# Design review: a minibinder against Tum1

The target is the probable 3-mercaptopyruvate sulfurtransferase Tum1 from Schizosaccharomyces pombe.

Target sequence: MFSVGKKISFILPIKGVLQKLKDNAQKTVLLDATWYLPTDTKNGKKEYLESRLPGAQYFDIDEAKDHKNPLPHMLPPADEFASYVGKLGIDRNTNVIIYDRKGFFSSPRVFWTFKVFGHEHVFLFPNAFNAWKTEGLELETGEPRTPKPVVYEGAKLNKDLVASFDDIVKVIESPDAAGVHIVDARAHERFLGNVPESRPGLASGHIPTSINIPFTETTAAGITAPKPEEDLEKVFSSHGLTDKSVPIITSCGSGVTASVLFAALKECGFKDVRVYDESWSGYGKRANEDSSLLATGP

Starting binder sequence: DKTEVEKYIIMAYWLFLVAEERLEEGKYDQALEMVNLALKNAHRAHELSKKYGHTDLAEEAKRLIEEIEKLLQEIEDAMQS

This is the structural model for those sequences.
């Protein structure tokens, strides 16, 4: 919430997190949103069960999804989202602070999910475990808390934050008239089409008209935290993103790193940012069957 | 300094709340672990506040220690029943 001459960020350093934990006017829930690529040997739920920030609940992006859709990580129906977060003790007025063990990787996906369903009191805590350790604070071990379920009222999908395949097609059919930037968060070699996708049946390349900003250009110390806002603005402007009012659609492999770009763009004041939830997992299959949907190279 | 003391007070309070929830759930070993961590943080805050001369924070930490010790006794009593 802005006051005159002061911006309030949804990305909290540890001091901001501690201030939220101190505020007993509203309930606060810490969420561990740790998730790893399917090819990774690590498991976020297993790590959460071993240790966590004190009182944290686990948000499983592979469980809180549309189970009727074969694509990975698709948004759940609004009523299923409400049921899921209600079981974590989260109602509409709960302050939700989201972290992941990699720092700033999967937590933006969960942040975006809350924003999509209209949850206003949601925040990101990057670099959480390192910051916690540096401050000399202890972790919780043993069996996690089992919160008393609450009712989550008013979950409704905000179409202004989600892009569909049809939205993508409209852009590529009339690129100059559309006035929309499609931004691909994948590694550059995947964007160019120079390497095969890890999943079979997906074309190599990118959405026509899209630009590539690998999400790691927006992060510091690998993927542990976002860059400071002034550095983020330089990253985006170097890719031609200077007009904060121009609509942007972010995409990636499955919607996780597209949400890192979503958070970074919103931090910089971009007003109209959507995530293409299917991302390459859905689009790449279509592009494999229809070459008019596929571009390669710069 | 004052920010460092406040950090430990906040954490002691937060761990106290976690311990209360564990006790309410009947998870006594976990409640005991959390309340002892809360006490550790509250004592740290009290020691530092006295070292730095922050009288108001020292008094706050002392009151928090007392509340945490009450919870510790409640947990120990519950473990005996």

All structures and effects on binding described here are computed predictions, not measurements.

## Helix 1 against target Pro54, Gly55 and Leu137

Round 1 makes the replacement Val18Phe, and by the model's reckoning the variant binds far more weakly than the starting binder, which remains the working design. Binder Val18, on helix 1, only grazes target Gly55. Phenylalanine yields no reliable binding arrangement, perhaps because its rigid ring is too bulky here.

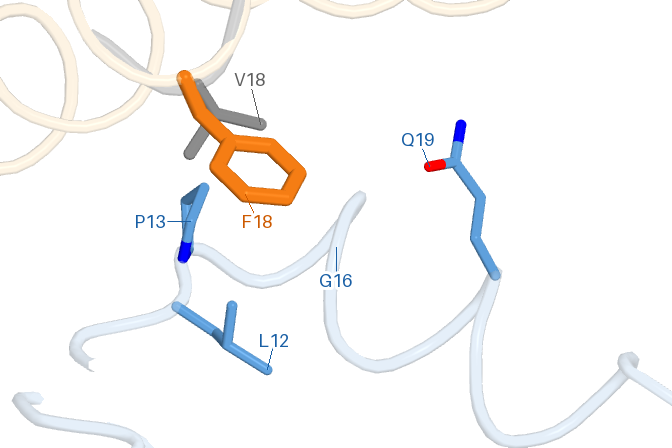
Val18Phe, with the old binder laid onto the new pose, shows the old side chain in gray, the new one in orange and target Leu12, Pro13, Gly16 and Gln19 in blue. These views use one predicted model apiece and draw its polar contacts as dashes; the text follows the consensus of the predictions, so the two can differ.

Round 2 tries Val18Ser, which is predicted to make the binder far inferior to the working design. The light touch on target Gly55 again gives way to an uncertain placement. Serine is small and polar, so avoiding bulk seems insufficient; the position probably also needs nonpolar surface.

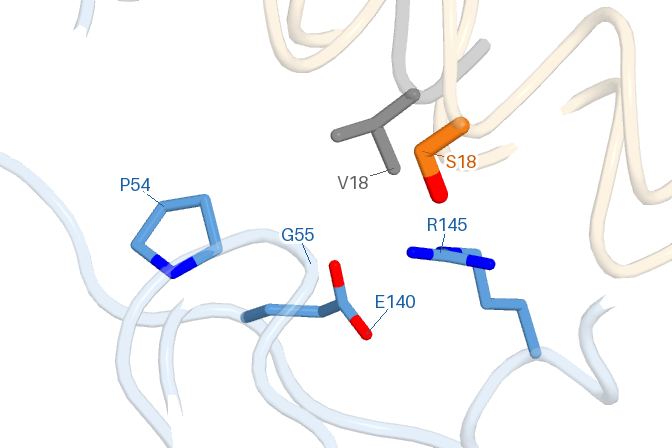
Val18Ser is shown with target Pro54, Gly55, Glu140 and Arg145.

Round 3 introduces Tyr8Ser, and the complex is expected to form far less readily. Binder Tyr8 rests against target Leu137, whereas the serine variant cannot be placed with confidence. The ring likely gives that leucine a cover that a short polar side chain cannot.

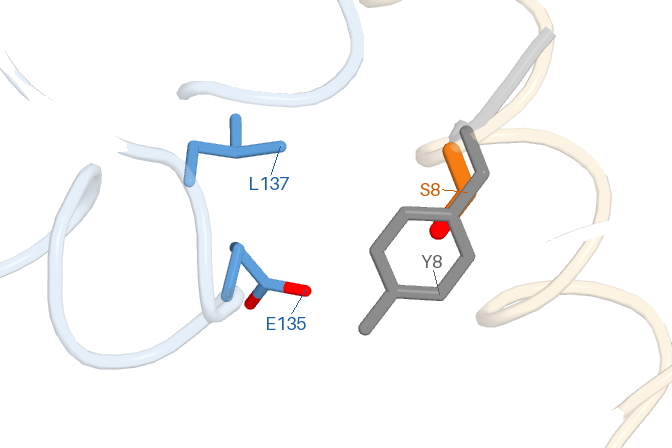
Tyr8Ser is shown with target Glu135 and Leu137.

Round 4 tests Val18Leu, which the model rates a far stronger binder than the working design. Where valine only brushes target Gly55, leucine sits against both Pro54 and Gly55. Binder Met11 also gains contact with target Leu18, and binder Glu25 forms a salt bridge with target Arg145. Leucine plausibly supplies nonpolar reach without phenylalanine's bulk. This variant becomes the working design.

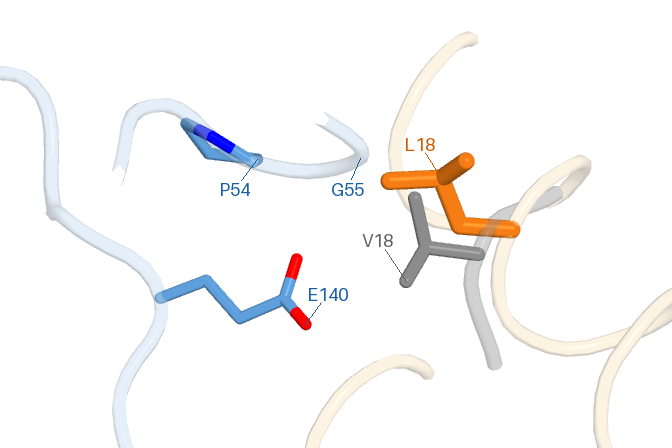
Val18Leu is shown with target Pro54, Gly55 and Glu140.

## The target's Leu18–Lys22 helix and Glu138–Lys148 loop

Round 5 pairs Trp14Val with Arg22Trp, leaving the binder far inferior to the working design in predicted binding. Binder Trp14 lies against target Leu21 and hydrogen-bonds to the Pro54 backbone; valine scarcely reaches Leu21. At binder position 22, tryptophan lies along target Pro144 and Arg145 but gives up arginine's salt bridge to Glu140. Either loss could matter, and the pairing does not separate them.

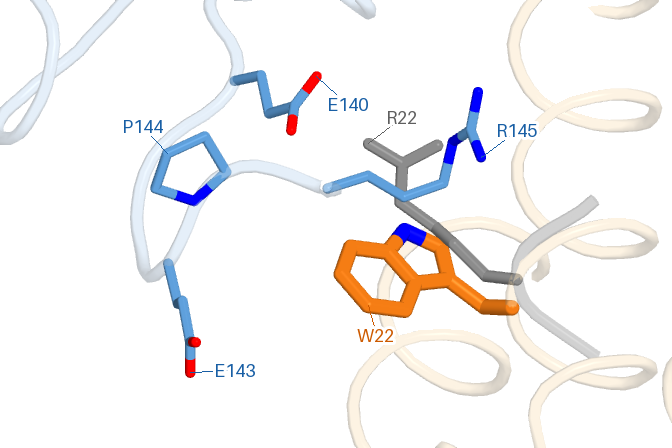
Arg22Trp is shown with target Glu140, Glu143, Pro144 and Arg145.

Round 6 places Glu33Tyr and Lys40His on helix 2, and the modelled complex forms far less readily. Binder Tyr33 hydrogen-bonds to target Thr141, which the glutamate hardly reaches, while binder His40 replaces a salt bridge to target Glu138 with a hydrogen bond. Binder Lys7 and Met11 also lose some packing. The lost charge pair may outweigh the new bonds, though neither replacement is tested alone.

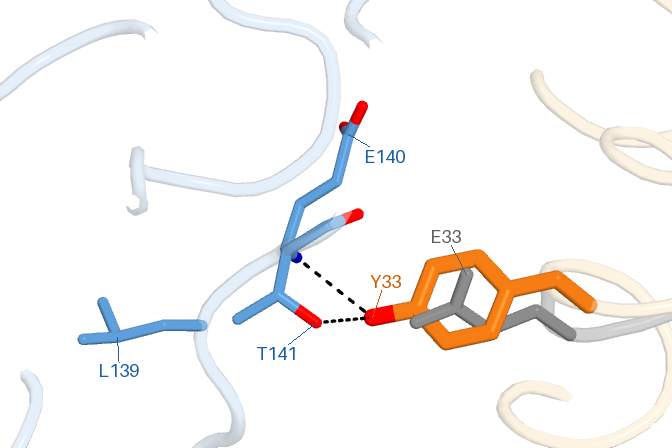
Glu33Tyr is shown with target Leu139, Glu140 and Thr141.

Round 7 tries Ile10Met, computed to be about as good a binder as the working design, which is retained. Binder Ile10, on helix 1, nestles against target Leu18 and Lys22. Methionine holds no consistent contact, and the binder adopts a different pose. The contacts do not explain the even result.

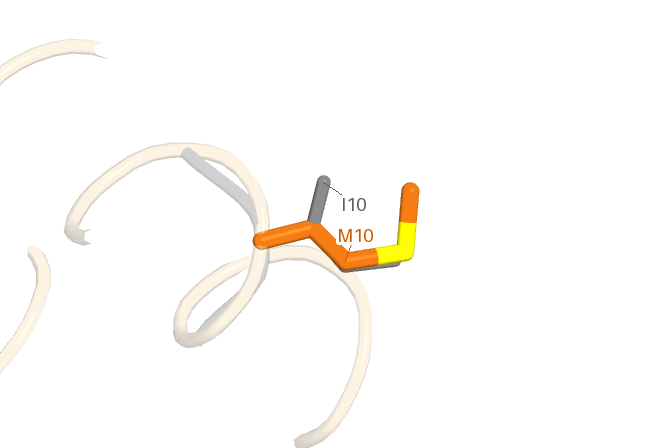
Ile10Met is shown with the old binder laid onto the new pose and no target residue near enough to draw.

Round 8 combines Arg22Tyr and Gln30Arg, which are predicted to make the binder superior to the working design. Binder Arg22 pairs with target Glu140 but sits near the similarly charged Arg145. Tyrosine removes that repulsion, lies against target Glu140, Pro144 and Arg145, and hydrogen-bonds to Glu140 and the loop backbone.

On helix 2, binder Arg30 keeps glutamine's bond to the target Glu143 backbone and adds a Thr141 backbone bond and a Glu140 salt bridge, although it approaches the positive target Arg52. A closer fit to the loop may explain the gain, with neither replacement isolated. Both enter the working design.

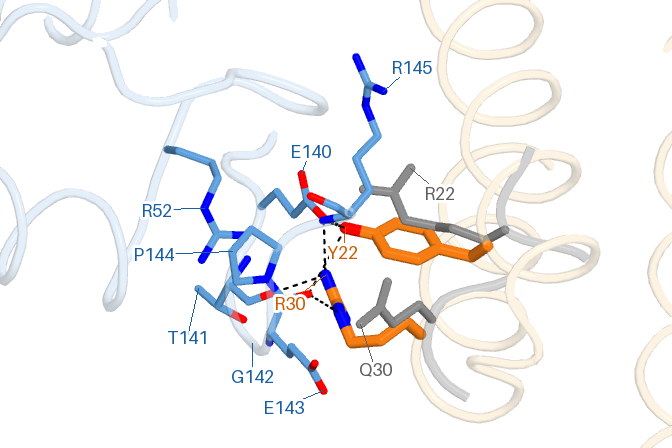
Arg22Tyr and Gln30Arg are shown with target Arg52 and Glu140 through Arg145.

Round 9 introduces Ile10Trp, upon which the complex is predicted to form far less readily. Tryptophan keeps isoleucine's contacts with target Leu18 and Lys22 and adds Gln19. Other contacts appear nearby, but binder Lys7, Met11 and Tyr13 let go of target Leu137, Leu18 and Asn24, respectively. The large ring may nudge helix 1 out of its seat.

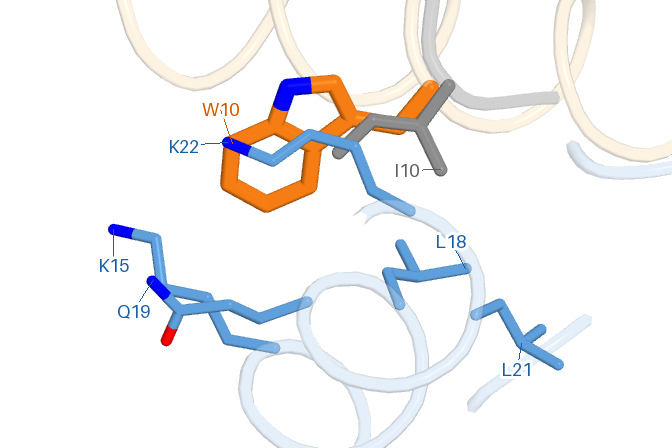
Ile10Trp is shown with target Lys15, Leu18, Gln19, Leu21 and Lys22.

## The nonpolar patch around target Pro54

Round 10 tests Leu18Glu, and the model judges the variant a far weaker binder than the working design. Binder Leu18 covers target Pro54 and Gly55, while glutamate leaves no dependable pose. Burying a charge against this patch is probably costly, consistent with the result for polar serine.

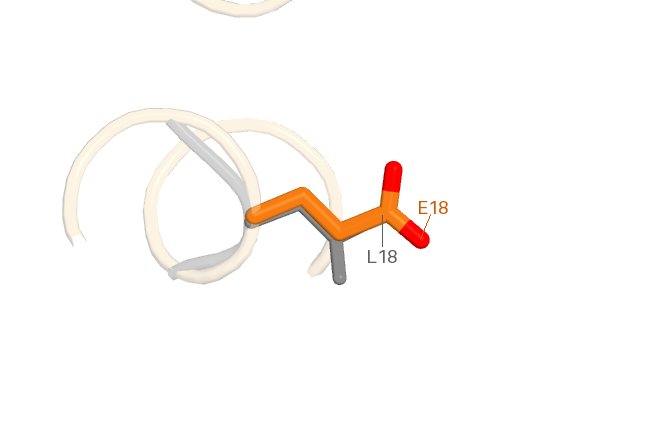
Leu18Glu is shown with the old binder laid onto the new pose and no target residue within drawing range.

Round 11 joins Lys2Asn with Trp14Phe, making the binder slightly inferior to the working design in computed binding. Binder position 2 has no lasting target contact in either form. Binder Phe14 keeps target Leu21 and trades tryptophan's Thr28 contact and Pro54 backbone bond for packing against Leu30 and Pro54. An aromatic ring seems to preserve much of what valine gives up, although each comes with a second replacement.

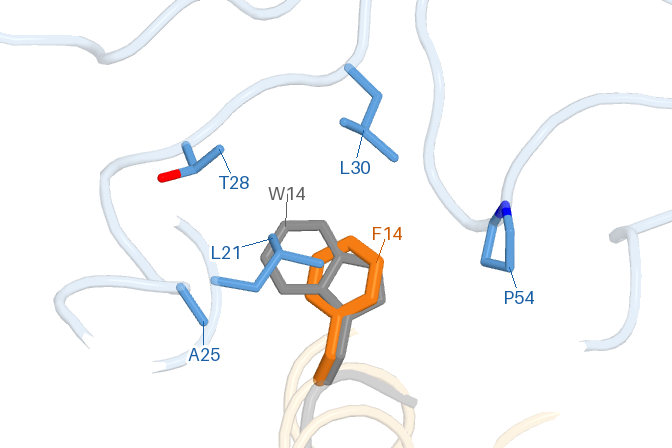
Trp14Phe is shown with target Leu21, Ala25, Thr28, Leu30 and Pro54.

## The charged stretch from target Glu135 to Lys148

Round 12 brings Lys2Met and Met34Asn, and the complex is expected to form less readily. Binder position 2 still has no stable partner. Binder Met34, on helix 2, leans on target Glu140, which the shorter asparagine only skims, and binder Arg30 loses its salt bridge to that glutamate. Poorer coverage of Glu140 is a plausible cause, though not an isolated one.

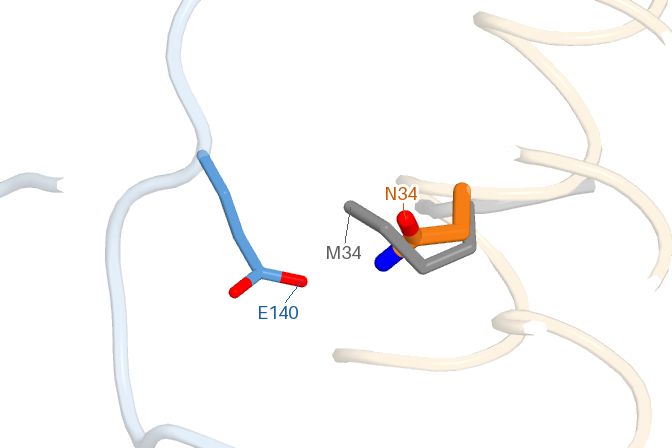
Met34Asn is shown with target Glu140.

Round 13 combines Lys27His and Arg30Asn, giving a stronger binder than the working design by the model's reckoning. In the binder's loop, His27 gives up lysine's salt bridge to target Glu143, rests on Arg145 and bonds to the Thr146 backbone. Binder Asn30 loses the target Glu140 salt bridge but keeps the Glu143 backbone bond, meets Arg145 and ends the like-charge approach to Arg52.

Binder Glu21 and Glu25 also gain salt bridges to target Lys27 and Arg145, respectively, while binder Trp14 and Tyr22 each lose a backbone bond. Less positive charge near the target's arginines may account for the joint benefit. Both replacements are carried forward.

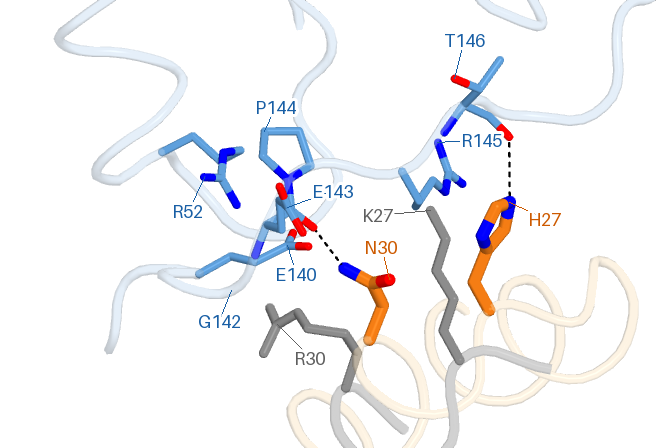
Lys27His and Arg30Asn are shown with target Arg52, Glu140 and Gly142 through Thr146.

Round 14 makes Lys7Asn and Lys40Asn, predicted to leave the binder far inferior to the working design. Binder Lys7 and Lys40 form salt bridges with target Glu135 and Glu138, respectively. Binder Asn7 still touches target Leu18 and hydrogen-bonds to Glu135 but loses Leu137, and binder Asn40 hardly reaches Glu138. Shorter, neutral side chains probably sacrifice both charge pairing and packing, with each position's share unknown.

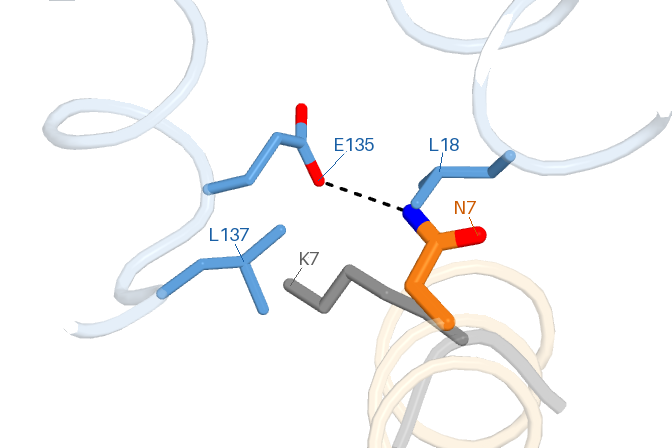
Lys7Asn is shown with target Leu18, Glu135 and Leu137.

## The whole interface

The best design overall comes from round 13 and carries Val18Leu, Arg22Tyr, Lys27His and Gln30Asn relative to the start. It is predicted to bind far better than the starting binder, and its interface is modelled with confidence.

Final binder sequence: DKTEVEKYIIMAYWLFLLAEEYLEEGHYDNALEMVNLALKNAHRAHELSKKYGHTDLAEEAKRLIEEIEKLLQEIEDAMQS

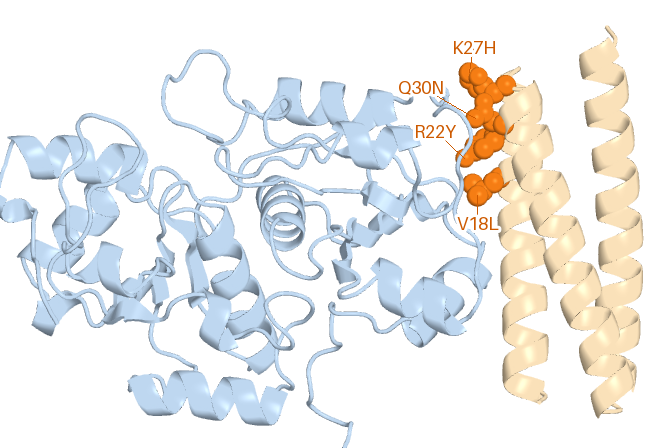
The final complex shows the target in pale blue and the binder in pale orange, with side chains that differ from the start as orange spheres.

On binder helix 1, the predictions favor a nonpolar face of well-matched sizes. The clearest preference is leucine at position 18, over target Pro54 and Gly55. Single replacements also support keeping binder Tyr8 against target Leu137 and a medium-sized residue such as isoleucine at position 10. Paired replacements suggest an aromatic at position 14.

Along the target's charged stretch, the evidence comes from pairs and is less certain for any one position. The predictions favor binder Lys7 and Lys40 opposite target Glu135 and Glu138, binder Tyr22 and Met34 against target Glu140, and binder His27 and Asn30 beside target Arg145.

They disfavor a small, polar, charged or aromatic residue at binder position 18, serine at 8, tryptophan at 10 and loss of the lysine salt bridges. Positive charge appears useful opposite target Glu135 and Glu138, and less welcome near Arg52 and Arg145.